# Fitting a minibinder to a DUF4488 protein

An isoleucine on a loop of the target, a DUF4488 domain-containing protein from Chitinophagaceae, meets both the third and fourth helices of a 94-residue minibinder. Every effect on binding described here, like every structure, is predicted by computation rather than measured.

Target sequence: MKRLVIHGFLLLASVTYGYNAGAQKIKISAKNFEGMWQVSMQKNMLKGINGTNDKFTPPRNRDFKVFDANGNFMHFFYMNDRYVQLSRGKIKITSDSTYTEELDKHIGVPPSVKEGHVVFKFLDDDTFLMNWTLNGANGEEIYERVK

Starting binder: MKSMEERLDDMEKKFSGKDKFTDEELKEIFELLYEAVKYIDDNKDIENYSPPVLLAYNSIKKWAKEFKEEKKEFEDEFDKEYIQLKFDFLRSLL

That isoleucine, I107, offers a hydrophobic surface together with target F77 and M79. A binder loop hydrogen-bonds to target R60, N61 and D63, while acidic binder residues pair with target R82, R88 and K105. All substitutions are in the binder, and each variant is built on and compared with the running best, initially the starting design.

## 1. Positions 47, 52 and 89

With E to K at position 47, P to S at 52 and F to M at 89, computed binding is about unchanged. Serine only grazes target H75 and W132, where proline packed. Methionine keeps target F77 and I107 but loses V84, so it may partly substitute for the ring. The starting design stays.

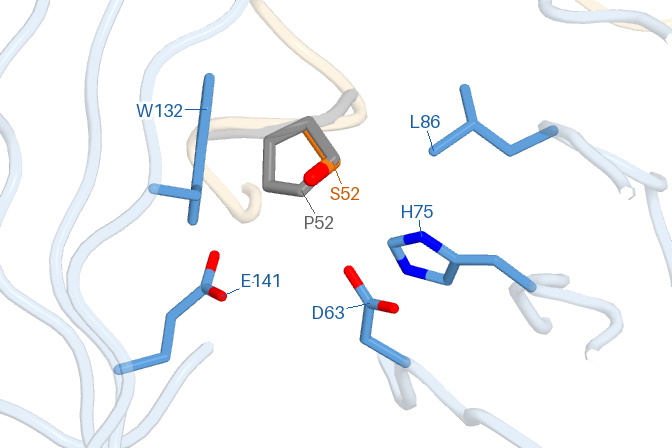
P to S at position 52 near target H75 and W132, with the old side chain gray, the new orange and target residues blue. These views use one predicted model apiece and draw its polar contacts as dashes; the text counts only contacts that most of the models share.

## 2. Positions 51, 59, 93 and 94

P to G at position 51, S to F at 59, L to I at 93 and L to K at 94 make the modelled interaction much weaker and are dropped. No reliable placement emerges. Possible causes include losing proline's packing against target Q42 and M45, or serine's hydrogen bond to the target G108 backbone.

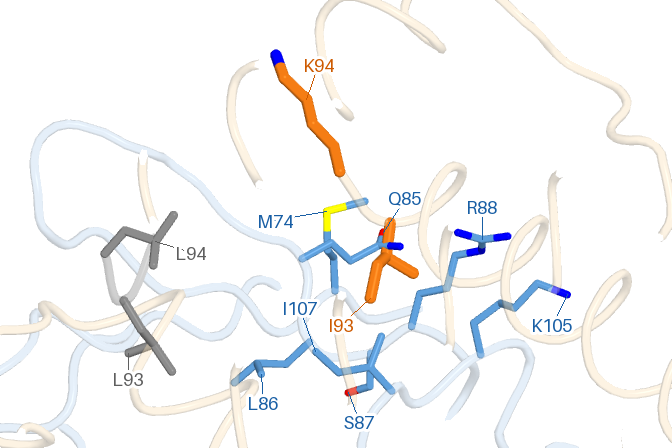
L to I at position 93 and L to K at 94, overlaid on the earlier pose, with target L86, R88 and I107.

## 3. Positions 50, 54 and 92

After S to E at position 50, L to F at 54 and S to K at 92, computed binding goes down sharply, and the variant is discarded. Its binding arrangement is uncertain. Binder S50 hydrogen-bonds to target N61 and D63, so a longer, negative side chain could crowd that spot and repel the aspartate.

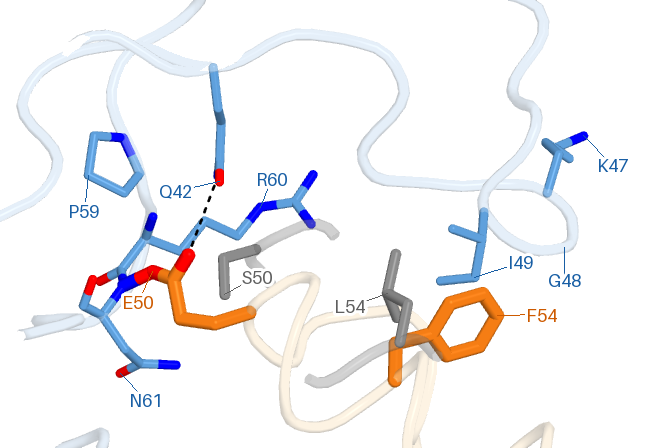
S to E at position 50 and L to F at 54, with target Q42, R60 and N61.

## 4. Positions 47, 77 and 89

The variant with E to Q at positions 47 and 77 and F to R at 89 is expected to be a far weaker binder and is set aside. It cannot be placed with confidence. Binder F89 normally rests against target F77, V84 and I107, where burying a charge is probably costlier than accommodating the earlier methionine.

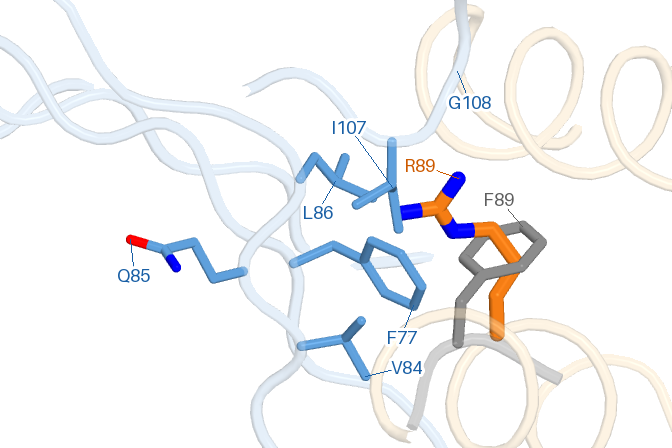
F to R at position 89, with target F77, V84 and I107.

## 5. Position 5

E to W at position 5 leaves the modelled interaction about level and is not kept. A salt bridge to target R82 gives way to a glancing contact, suggesting that this charge pair contributes little.

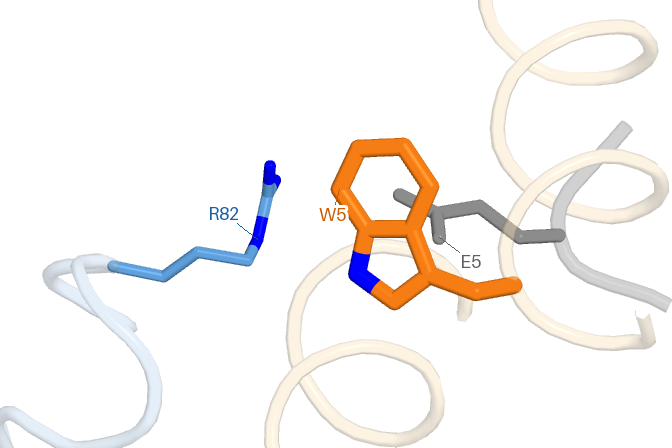
E to W at position 5 beside target R82.

## 6. Position 51

With P to D at position 51, computed binding goes up, giving a new running best. At the start of helix 3, proline simply packed against target Q42 and M45. Aspartate makes a backbone hydrogen bond to Q42, nestles against target N44, M45 and L46, and bonds to the M45 and L46 backbones. Unlike proline, it offers a backbone NH and a polar side chain, which apparently outweigh the nearby negative charge of target E141.

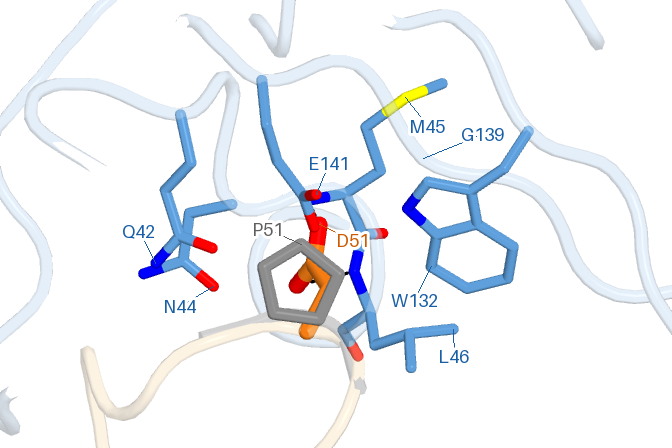
P to D at position 51, with target Q42, M45, L46 and E141.

## 7. Positions 48, 85 and 92

N to G at position 48, L to M at 85 and S to A at 92 make the modelled interaction stronger, and all carry forward. Glycine preserves the backbone bond to target R60. Methionine reaches beyond target I107 to Q85 and K105, while alanine adds target M79 and retains N80 and R82. Broader packing by helix 4 may explain the gain, though no substitution is isolated.

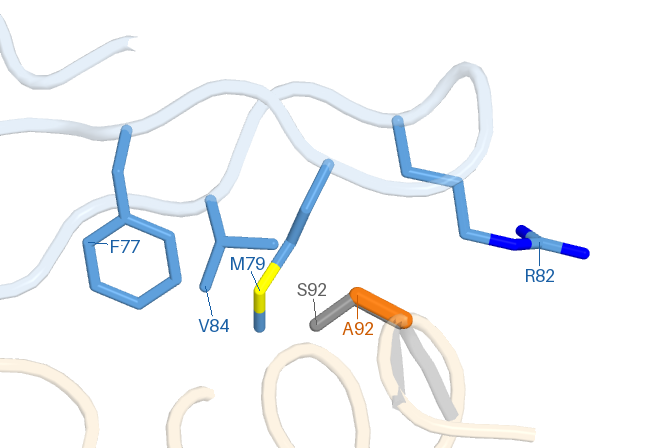
S to A at position 92, with target F77, M79 and R82.

## 8. Positions 52, 59, 77 and 91

Combining P to G at position 52, S to N at 59, E to D at 77 and R to I at 91 is expected to give a stronger binder, which becomes the running best. Where serine rested on target G108, asparagine also hydrogen-bonds to the I107 and V109 backbones. Isoleucine stays against target R82 without arginine's like charge. These changes may offset glycine's looser contact with target H75 and loss of W132. Position 77 still only brushes target P111.

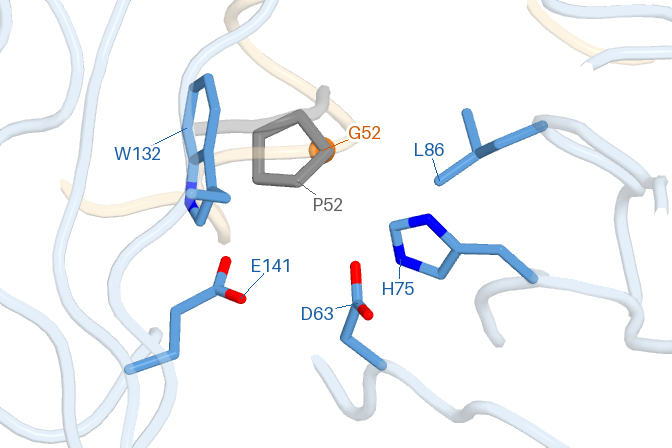
P to G at position 52, with target D63, H75 and W132.

## 9. Positions 18, 37 and 70

After K to L at position 18, V to A at 37 and E to G at 70, computed binding holds roughly steady. None consistently contacts the target before or after, and none is kept.

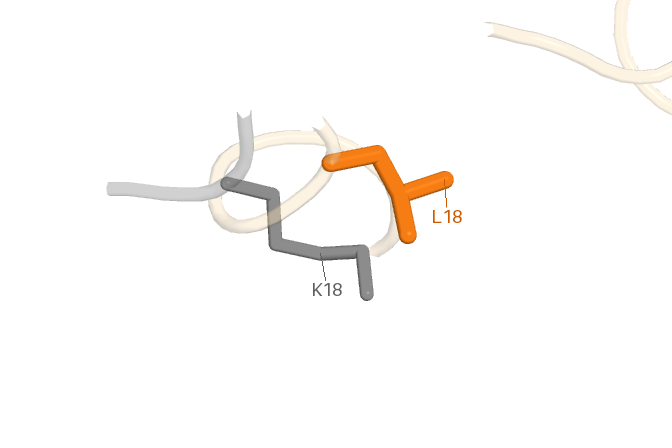
K to L at position 18, with no target residue near enough to draw.

## 10. Positions 49, 51, 60 and 81

With Y to H at position 49, D to G at 51, I to V at 60 and E to Y at 81, the modelled interaction gets much weaker. Histidine preserves tyrosine's contacts, and position 60 had little to lose. Glycine, however, gives up the backbone bond to target Q42, and binder Y81 replaces the salt bridge to target R88 with hydrogen bonding and packing. Either loss could matter, and the running best stands.

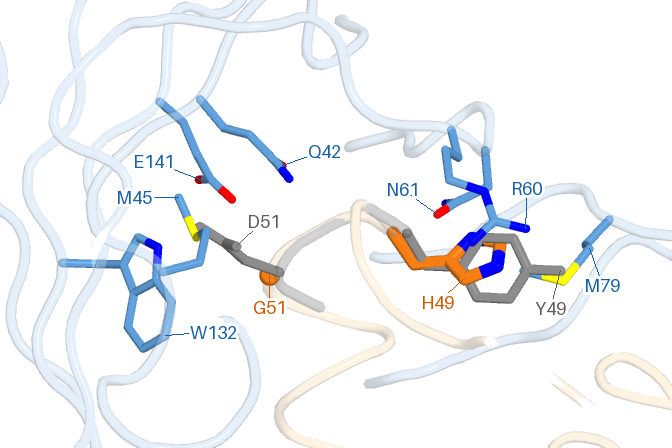
Y to H at position 49 and D to G at 51, with target Q42, M45 and N61.

## 11. Positions 48, 55 and 77

G to E at position 48, L to H at 55 and D to R at 77 send computed binding down and are dropped. Glutamate and arginine add packing against target R60 and P111, respectively. Histidine trades target M45 and G108 for L46, W132, L134 and A137, hydrophobic surroundings that may suit a polar ring poorly. Binder N59 also loses its bond to target I107.

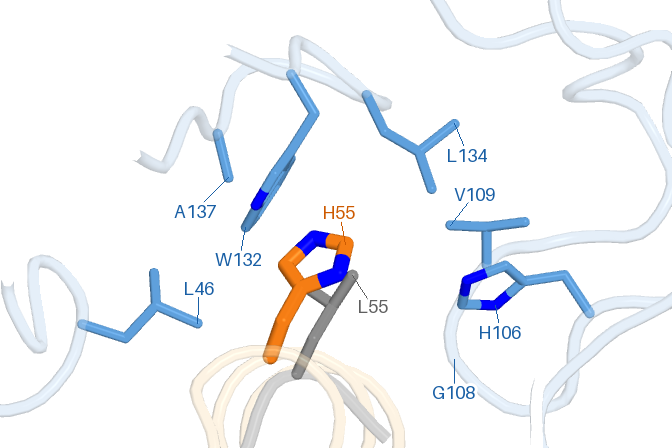
L to H at position 55, with target L46, W132 and L134.

## 12. Positions 48, 54 and 92

The variant with G to I at position 48, L to W at 54 and A to M at 92 is expected to be a much weaker binder and is discarded. The larger side chains add packing against target R60, L46, M79 and V84. Yet binder D45 and E47 lose their backbone bonds to R60, suggesting that the bulk disturbs the binder's loop.

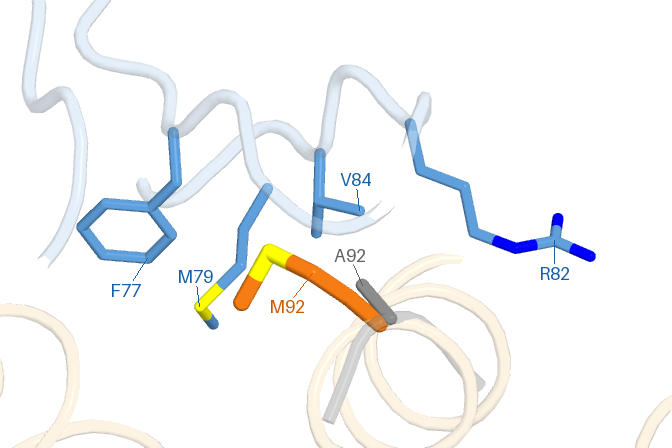
A to M at position 92, with target F77, M79 and V84.

## 13. Positions 49, 55, 77 and 85

Following Y to A at position 49, L to W at 55, D to E at 77 and M to P at 85, the modelled interaction gets weaker. Tryptophan and glutamate gain contacts, but alanine gives up packing against target R60, N61 and M79. Proline keeps only target I107 and may distort helix 4. Nothing carries forward.

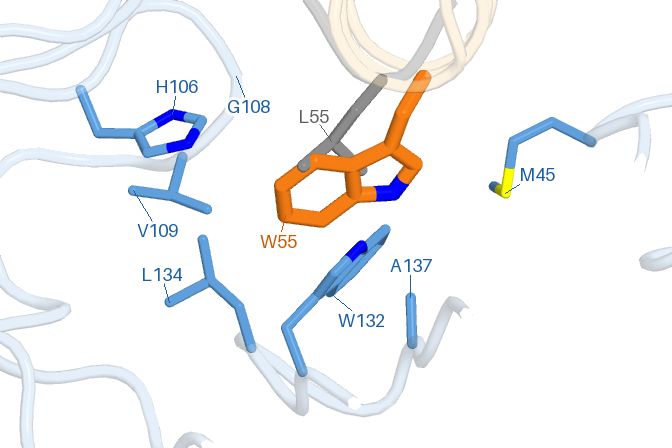
L to W at position 55, with target M45, H106 and L134.

## 14. Position 78

F to Y at position 78 leaves computed binding much the same and is not kept. Neither ring steadily contacts the target, so the added hydroxyl presumably finds no partner there.

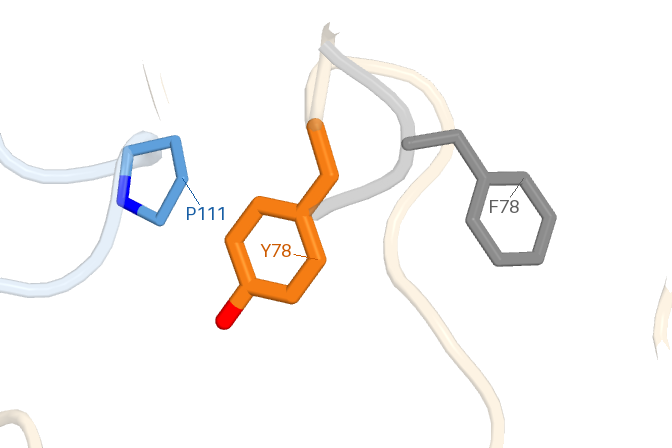
F to Y at position 78, with target P111.

## 15. Positions 47, 49, 59 and 91

With E to D at position 47, Y to F at 49, N to T at 59 and I to R at 91, the variant is expected to bind about equally well. Aspartate and phenylalanine preserve the old contacts, suggesting that tyrosine's hydroxyl is dispensable. Threonine bonds to the target backbone at G108 instead of I107 and V109. Like charge returns beside target R82, perhaps offset by a new salt bridge from binder D45 to target R60. The running best stays.

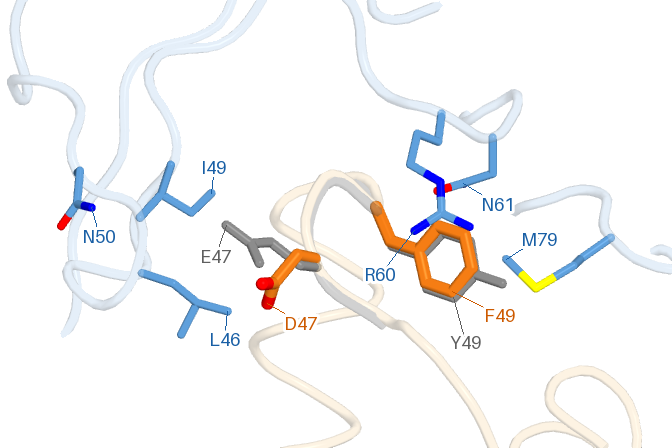
Y to F at position 49 and E to D at 47, with target R60, N61 and M79.

## 16. Positions 63, 82 and 86

After W to T at position 63, Y to I at 82 and K to M at 86, computed binding goes up, and all are kept. Methionine settles against target I107, which lysine only skimmed. Isoleucine retains just target K105 from tyrosine's contacts, but binder F78 now covers target P111 and binder M85 reaches target L86. Position 63 has no stable contact either way. A better hydrophobic fit plausibly explains the joint gain.

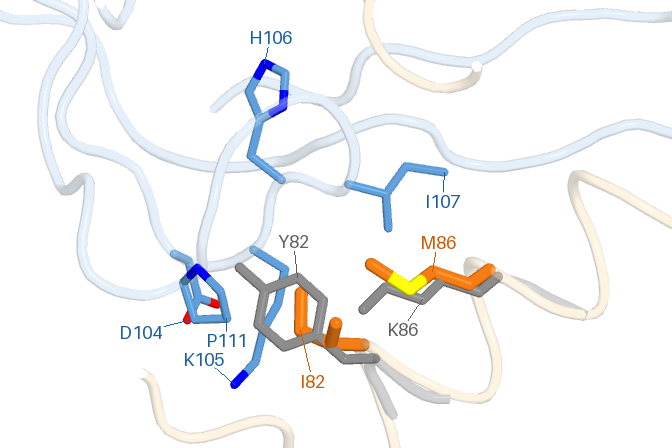
Y to I at position 82 and K to M at 86, with target K105, I107 and P111.

## The final design

Variant 16, which includes the substitutions of variants 6, 7 and 8, is the best overall. It is expected to be a far stronger binder than the start, and its interface is confidently predicted.

Final binder: MKSMEERLDDMEKKFSGKDKFTDEELKEIFELLYEAVKYIDDNKDIEGYSDGVLLAYNNIKKTAKEFKEEKKEFEDDFDKEIIQMMFDFLIALL

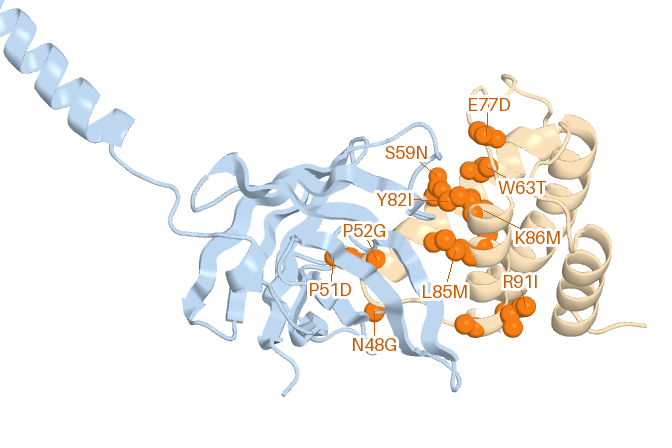
The final complex, with the target pale blue, the binder pale orange and side chains that differ from the start as orange spheres.

## What this target wants

The predictions favor hydrogen bonds from binder positions 45 to 51 to target Q42, R60, N61 and D63, with glycine at 48, an aromatic ring at 49, serine at 50 and aspartate at 51. Only that aspartate's benefit is shown in isolation.

Along helices 3 and 4, they favor nonpolar side chains at binder positions 53, 56, 85, 86, 89, 92 and 93, covering target F77, M79, L86 and I107. Leucine suits binder position 55, and a modest polar side chain at 59 can bond to the target's loop backbone. Binder acids at 79 and 81 complement target K105 and R88.

The predictions disfavor combinations that put charge at binder position 50 or 89, glycine at 51, extra bulk at 48, 54, 55 or 92, or proline within helix 4. Each of these appears alongside other substitutions, so its individual cost remains uncertain.